# Fitting an antibody to a SPOR domain

This site asks a binder to handle several kinds of chemistry in a small space. A target helix presents small hydrophobic side chains beside an arginine, a glutamine and an aspartate, while nearby loops expose backbone. Covering the nonpolar surface risks burying polar groups without partners.

The target is a SPOR domain-containing protein from Acidithiobacillus, possibly just one domain of it: MQAPAPEHTAKTAASKKTSVALPGTTCSVAGWYAQQGAFGRLSQATDLSNRLRQGNFSVCIGNLPANALYRVLVGPLPNRQAAAAVAARIHQDKLTRDMGYPQYWSPPQ

The starting binder is an antibody Fv: VH: DVQLVESGGGLVQPGGSLRLSCTVSGISVSSNYMTWVRQAPGKGLEYIGYISLSGNANYADSVKGRFTISKDTSKNTVYLQMNSLRAEDTAVYYCARDGGIILAPDLWGQGTLVTVSS VL: DIQMTQSPSTLSASVGDRVTITCQSSQNNPLSGLLSWYQQKPGKAPKLLIYWASRLQSGVPSRFSGSGSGTEFTLTISSLQPDDFATYYCAGGDISGWITFGQGTKLEIK

The two are predicted to dock like this:
Amino acid sequence: MQAPAPEHTAKTAASKKTSVALPGTTCSVAGWYAQQGAFGRLSQATDLSNRLRQGNFSVCIGNLPANALYRVLVGPLPNRQAAAAVAARIHQDKLTRDMGYPQYWSPPQ
Amino acid sequence: DVQLVESGGGLVQPGGSLRLSCTVSGISVSSNYMTWVRQAPGKGLEYIGYISLSGNANYADSVKGRFTISKDTSKNTVYLQMNSLRAEDTAVYYCARDGGIILAPDLWGQGTLVTVSS
Amino acid sequence: DIQMTQSPSTLSASVGDRVTITCQSSQNNPLSGLLSWYQQKPGKAPKLLIYWASRLQSGVPSRFSGSGSGTEFTLTISSLQPDDFATYYCAGGDISGWITFGQGTKLEIK
């Protein structure tokens, strides 16, 4: 984790420091997305998000309270078929190694 | 501001060759699919082809083997090399960007006219 | 190879009218959500209005709307304005990035 949590006494312990999701990069809209990966560290999700934005894709990071994974989501899209098409285009563009897949995203309450 | 400017159009005889350029500013041709679309006088739009982020290109059957799409990322420019030109290639040629989640040509140049006539 | 057929070819209407243009694809494209609509005025490049069949492009007036799925799609202008007299094209895409245009619909003032 490289920056975000202003932790004034925690230089430290353990581990590792943040990178950062900006306001507006969180997936707040329910709907279909092309999921491009799920990562245990925010910095990994942020790195992929930046690559996808350089390929001109709209990207947000989804995280659920009960799950430590950061999901890289491209959308929202109007339906599952659109999400599959975007995932295929991203893979065809070699922005990712593995094919992404359509996923319906419901932001946590 | 994003700008796409086509150039290189003009009058050419059948069997001749011509190279069109699309000079792009405000976005990078390395981060966007770039496309060529033509419109014969009084007719509809015809998709000619595209060049992908990695430089792979695909073409309409009507131009395949005669036309080549390429790009020079250092000049932020896309090219359409047209060989063995025919009268039916007479058209306004548009350059367009196709990128991101839209997956359709969403930014267009003003076009350049190519006339193939004896 | 997908073909896109528009109807009508020419449409006459008055300011304030509600108009509908249809576009039919020759195949039930699994990616039929890659359907877009363009407006073109004489001497100008096409302008994207609608993408993904129903999503309004930024800066396009809300009187424009798109709908449809499968093989049949519509563009609707809810209250025609003087600026809307133009030729309209649908375009169907596929997963590879290929686009096929319809033949166009000319919207003329009555």
């Amino acid at each position: 984790m490289q920056a975000p949590a202003p932790e004034h006494t925690a230089k430290t312990a353990a581990s590792k420091k943040t990178s950062v999701a900006l306001p507006g990069t969180t997936c707040s809209v329910a709907g279909w997305y092309a999921q491009q990966g799920a990562f245990g560290r925010l910095s990994q999700a942020t790195d992929l998000s930046n690559r996808l934005r350089q390929g001109n894709f709209s990207v947000c990071i989804g995280n659920l309270p009960a799950n430590a994974l950061y999901r890289v989501l491209v959308g929202p899209l109007p339906n599952r078929q659109a999400a599959a098409a975007v995932a295929a285009r991203i893979h065809q563009d070699k922005l990712t190694r593995d094919m992404g897949y359509p996923q319906y995203w419901s932001p946590p309450q | 501001d994003v700008q796409l400017v086509e150039s290189g159009g003009g009058l050419v005889q059948p069997g001749g060759s011509l190279r069109l350029s699309c000079t792009v500013s405000g976005i990078s041709v390395s981060s966007n699919y770039m496309t060529w679309v033509r419109q014969a006088p009084g007719k509809g739009l015809e998709y000619i082809g595209y060049i992908s982020l990695s430089g792979n290109a695909n073409y309409a059957d009507s131009v395949k083997g005669r036309f080549t799409i390429s790009k020079d990322t250092s000049k932020n420019t896309v090219y359409l090399q047209m060989n063995s030109l025919r009268a039916e290639d007479t058209a306004v040629y548009y350059c367009a960007r196709d990128g991101g989640i839209i997956l359709a040509p969403d930014l267009w140049g003003q076009g350049t006219l190519v006339t193939v006539s004896s | 190879d997908i073909q896109m057929t528009q109807s009508p070819s020419t449409l006459s209407a008055s300011v304030g009218d509600r108009v509908t243009i249809t576009c039919q694809s020759s195949q039930n494209n699994p990616l039929s959500g890659l359907l877009s609509w363009y407006q073109q005025k004489p001497g100008k490049a096409p302008k994207l209005l609608i993408y993904w069949a129903s999503r309004l492009q930024s800066g396009v007036p809300s009187r424009f709307s798109g709908s449809g799925s499968g093989t049949e799609f519509t563009l609707t202008i809810s209250s025609l304005q003087p600026d809307d007299f133009a030729t309209y094209y649908c375009a169907g895409g596929d997963i590879s990035g290929w686009i096929t245009f319809g033949q166009g619909t000319k919207l003329e003032i009555k």

All structures and binding effects here are computed and would need testing in the laboratory. Heavy- and light-chain residues carry the prefixes H: and L:, target residues carry none, and numbering is sequential along each chain. Each round is compared with the baseline, the best design so far.

## Around the target's R89

Q: Round 1 combines H:Y33W and H:D98H. The tyrosine, in CDR-H1, lies against R89 and D93 and hydrogen-bonds to Q92 and D93. The aspartate, in CDR-H3, forms a salt bridge with R89. Which way does predicted binding move?

A: Neither way appreciably, so the baseline stays. H:W33 packs against R89, Q92 and D93, keeping the bond to D93 but not Q92. H:H98 trades the salt bridge for a backbone hydrogen bond. Better packing may offset lost charge pairing, but the effects cannot be separated here.

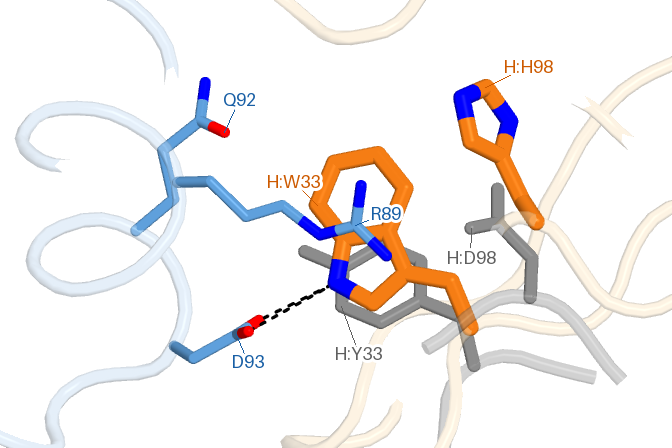
H:Y33W and H:D98H beside R89, Q92 and D93, with old side chains gray, new ones orange and target residues blue. Each close-up shows one of several predicted models, with close polar atoms joined by dashes; the text goes by what most predictions agree on, which may be fewer bonds.

Q: Round 2 makes H:G99A and H:G100Q in CDR-H3. The first glycine grazes N56, and the second grazes G55, N56 and F57. Should the pair go forward?

A: Yes; it is predicted to boost binding and enters the baseline. H:Q100 packs against N56 and F57 and hydrogen-bonds to R89 and the G55 backbone, while H:A99 only brushes R89. Some light-chain contacts disappear. The glutamine plausibly helps by bridging loop and helix, though neither replacement is tested alone.

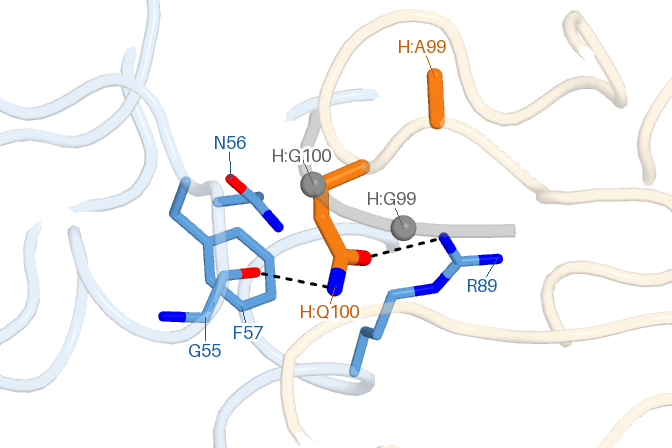
H:G99A and H:G100Q with G55, N56, F57 and R89.

## CDR-H2 at the end of the helix

Q: Round 3 tries H:L53F. The leucine rests against G55 and D93, and its backbone hydrogen-bonds to D93. What happens to predicted binding?

A: It falls sharply, and the baseline stands. No reliable bound structure emerges, so contacts cannot explain the loss. A broad, rigid ring may simply not fit between loop and helix.

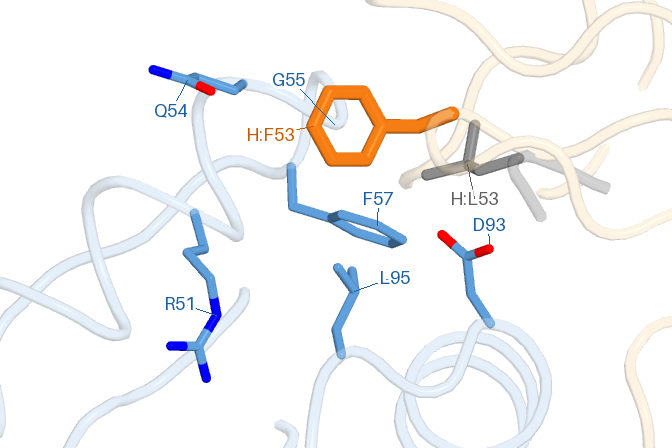
H:L53F among Q54, G55, F57, D93 and L95.

Q: Round 4 makes H:N56S, shortening an asparagine that hydrogen-bonds to the Q92 backbone. What is the expected consequence?

A: Essentially unaltered binding is predicted, and the replacement is set aside. Serine makes no lasting target contact, suggesting that the original bond is worth little more than one to water.

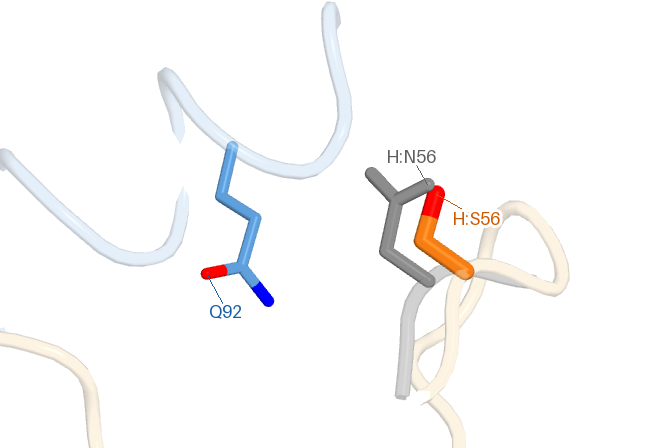
H:N56S near Q92.

## H:33 and the surrounding loops

Q: Round 5 combines H:Y33L, L:P30F and L:G33N. H:Y33 still engages R89, Q92 and D93. In CDR-L1, the proline touches Q81 and the glycine skims P78 and N79. In which direction does modelled binding go?

A: Steeply downward, with no dependable pose, so nothing is kept. Leucine lacks tyrosine's ring and hydroxyl, but the added light-chain bulk could also be responsible.

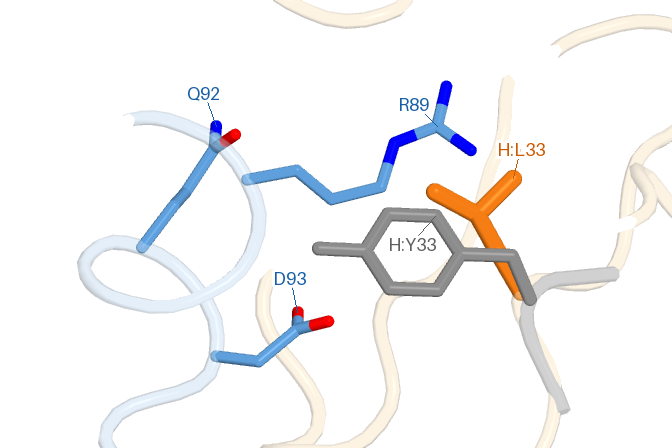
H:Y33L with R89, Q92 and D93.

Q: Round 6 tries H:Y33F, removing just the hydroxyl from the tyrosine that bonds to Q92 and D93. Should it be adopted?

A: No; it is predicted to undermine binding. The ring still lies against R89 and D93, but the hydrogen bonds vanish. This position seems to need a donor as well as an aromatic face.

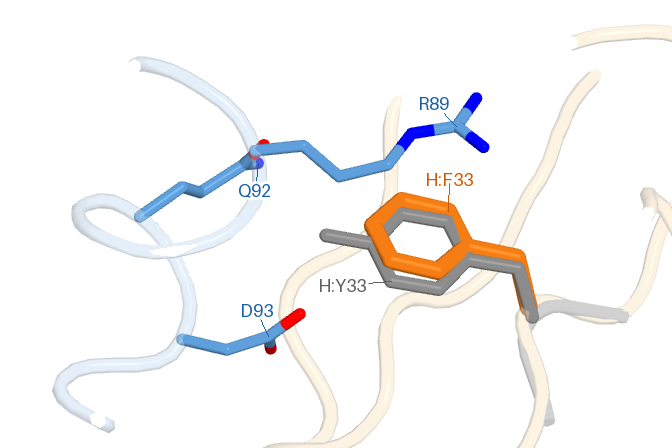
H:Y33F with R89, Q92 and D93.

Q: Round 7 pairs H:Y50D with H:S52E in CDR-H2. The tyrosine lightly touches Q92, and the serine hydrogen-bonds to D93. What becomes of predicted binding?

A: It drops greatly, and the baseline is unchanged. Without a credible pose the cause is uncertain, but placing carboxylates near the acidic D93 probably brings repulsion and a cost for shedding water.

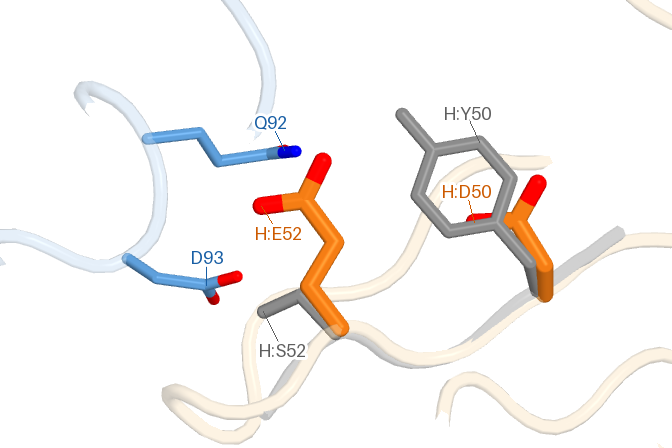
H:Y50D and H:S52E, laid onto the baseline pose near Q92 and D93.

## CDR-H3 and the light-chain edge

Q: Round 8 makes H:S31N, H:Q100Y and L:L34F. The CDR-H1 serine bonds to the Q54 backbone and to N56, the glutamine spans G55, N56, F57 and R89, and the CDR-L1 leucine contacts A82. How would you summarise the predicted effect?

A: Reduced modelled binding, so all are dropped. H:N31 holds Q54 but loses N56, and L:F34 stays on A82. H:Y100 packs against F57 and R89 and bonds to the backbones of R89 and I90 instead of G55. The pose shifts, and H:L103 leaves V86. The larger side chains may unseat the antibody, though none can be singled out.

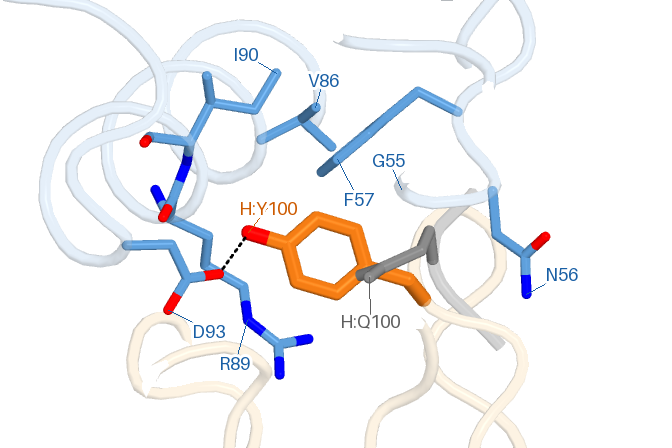
H:Q100Y among G55, N56, F57, R89, I90 and D93.

Q: Round 9 trims a CDR-L3 residue with L:I95V. The isoleucine now only brushes A85. Does predicted binding move up or down?

A: It hardly moves, and isoleucine stays. Valine grazes A85 and A88, so the missing carbon probably contributes little.

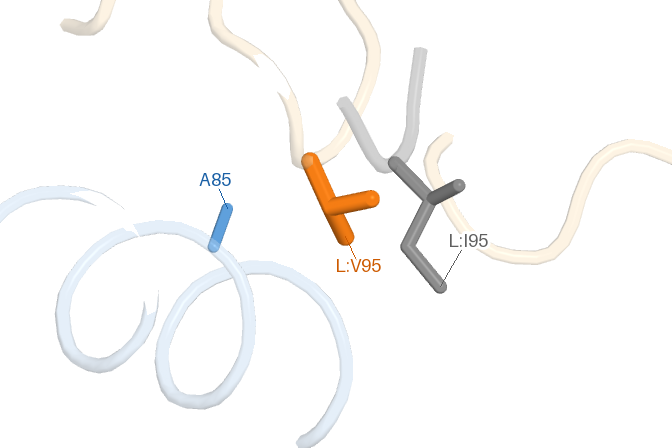
L:I95V near A85.

Q: Round 10 combines H:N56S, H:I101G and L:P30D. The asparagine bonds to the Q92 backbone, the CDR-H3 isoleucine lies against S58 and L77, and the proline meets Q81. Should this set go forward?

A: Yes; it is expected to strengthen binding, and all three join the baseline. The new residues make only glancing contact, and H:Q100 loses its bond to R89 and its packing on N56. However, H:Y50 now hydrogen-bonds to Q92, H:L103 reaches A82, and L:S32 bonds to N79. The loops may be settling into a better fit. H:N56S alone is neutral in round 4, which points toward the other replacements or the combination.

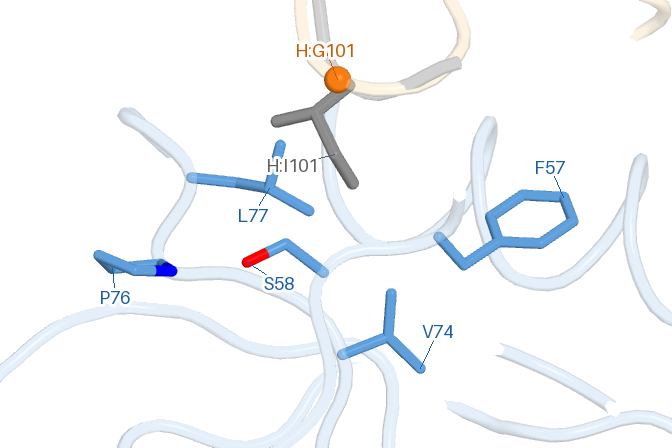
H:I101G near F57, S58, P76 and L77.

Q: Round 11 makes H:Y33L, L:G33E and L:L34T. The tyrosine retains its contacts with R89, Q92 and D93. The glycine skims P78, N79 and A82, and the leucine skims Q81, A82 and A85. What happens to computed binding?

A: It falls heavily, no trustworthy pose appears, and the set is discarded. As in round 5, H:Y33L accompanies a side chain added at L:G33, so either could be the main cause.

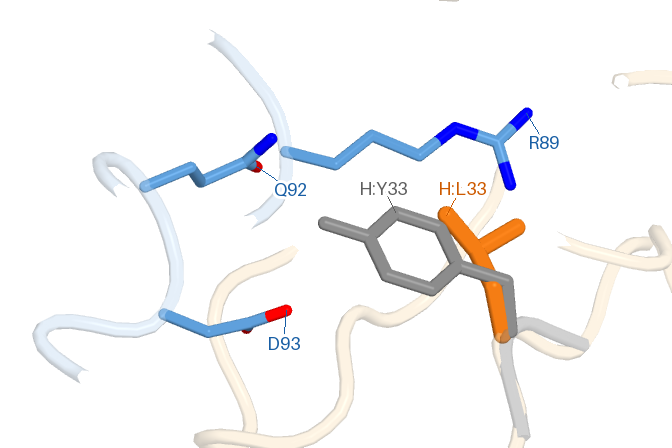
H:Y33L, laid onto the baseline pose beside R89, Q92 and D93.

## The heavy chain from Q54 to D93

Q: Round 12 tries H:Y33W alone, replacing the tyrosine that covers R89 and D93 and bonds to Q92 and D93. What is the predicted consequence?

A: Enhanced modelled binding, making this the new baseline. Tryptophan extends the packing to Q92 and still bonds to D93. Nearby, H:S54 gains contacts with K94 and the Q92 backbone, while H:S52 loses its bond to D93. The indole probably succeeds by offering a broader face while keeping a donor. H:D98H may mask this benefit in round 1, although the baseline also differs.

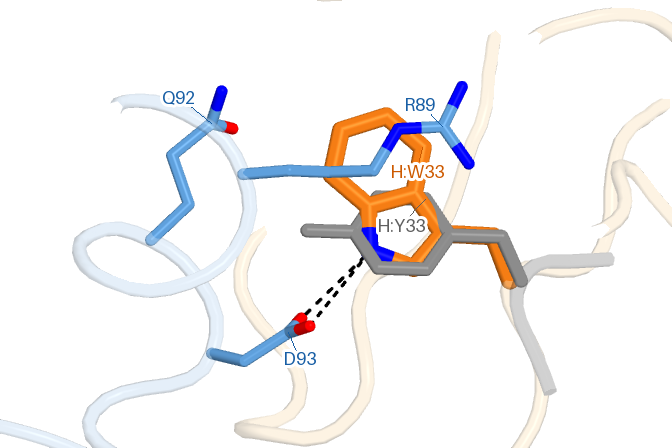
H:Y33W with R89, Q92 and D93.

Q: Round 13 makes H:S52Q, lengthening a serine that now only grazes Q92 and D93. Which way does predicted binding go?

A: Downward, so serine stays. Glutamine gains no firm contact, H:Y50 loses its hold on Q92, and H:L103 leaves A82. The longer side chain likely disturbs its neighbours, a problem glutamate could share in round 7.

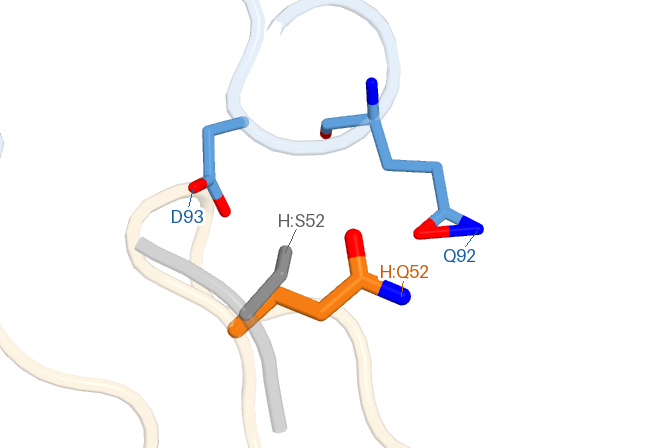
H:S52Q near Q92 and D93.

Q: Round 14 tries H:S31G. The serine bonds to N56 through both backbone and side chain. Should the replacement be adopted?

A: It is optional; predicted binding is about the same, and the baseline keeps serine. Glycine preserves the backbone bond, suggesting that the hydroxyl is dispensable.

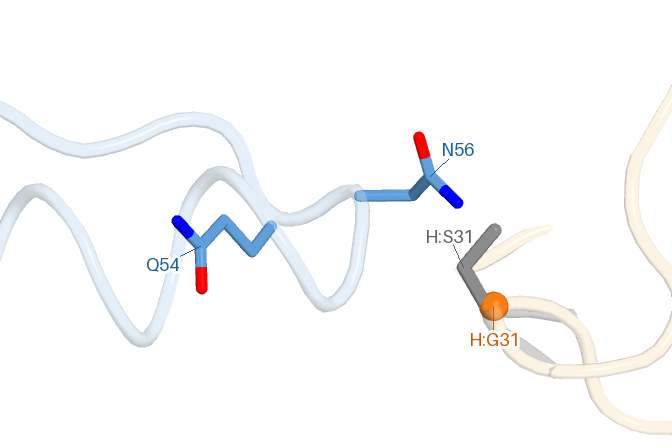
H:S31G near Q54 and N56.

Q: Round 15 pairs H:L53R with H:Q100H. The leucine contacts G55 and D93. The glutamine packs against N56 and F57 and, in this baseline, bonds to the G55 backbone, R89 and D93. What happens to predicted binding?

A: It goes down, and neither replacement is kept. Arginine reproduces leucine's contacts without forming a salt bridge to D93. Histidine keeps glutamine's contacts except the D93 bond, and H:S31 loses its side-chain bond to N56. An unpaired charge or the lost bonds could account for the decline.

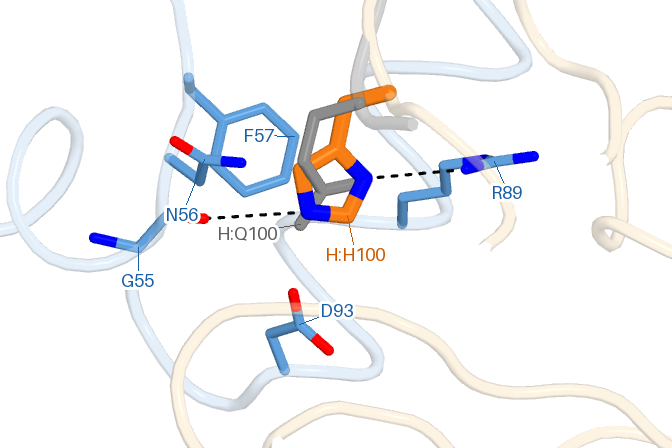
H:Q100H among G55, N56, F57, R89 and D93.

## What the target asks of a binder

The best design is the round 12 baseline, carrying H:Y33W, H:N56S, H:G99A, H:G100Q, H:I101G and L:P30D. Its interface is confidently modelled, and its predicted binding is far better than the starting antibody's.

Final sequence: VH: DVQLVESGGGLVQPGGSLRLSCTVSGISVSSNWMTWVRQAPGKGLEYIGYISLSGSANYADSVKGRFTISKDTSKNTVYLQMNSLRAEDTAVYYCARDAQGILAPDLWGQGTLVTVSS VL: DIQMTQSPSTLSASVGDRVTITCQSSQNNDLSGLLSWYQQKPGKAPKLLIYWASRLQSGVPSRFSGSGSGTEFTLTISSLQPDDFATYYCAGGDISGWITFGQGTKLEIK

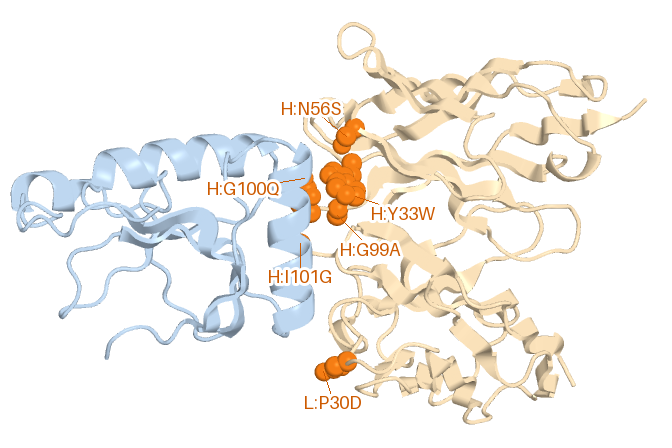
The final complex, with the target pale blue, the binder pale orange and side chains that differ from the start shown as orange spheres.

The predictions favor an interface centred on R89, Q92 and D93. The clearest preference is for an aromatic hydrogen-bond donor at H:33, with tryptophan ahead of tyrosine and tyrosine ahead of phenylalanine. They also favor leucine at H:53 and a small residue at H:52. Glutamine at H:100 appears well suited to linking the G55–F57 loop with the helix, though that evidence comes from combined replacements.

The modelled interface also rests on H:D98 pairing with R89, H:Y50 meeting Q92, and H:L103 covering A82, V86 and R89. None of these is varied alone. Smaller side chains seem tolerated at H:31, H:56 and L:95.

The predictions argue against removing the donor at H:33, putting phenylalanine at H:53, lengthening H:52, or placing acids at H:50 and H:52 together, close to the target's D93.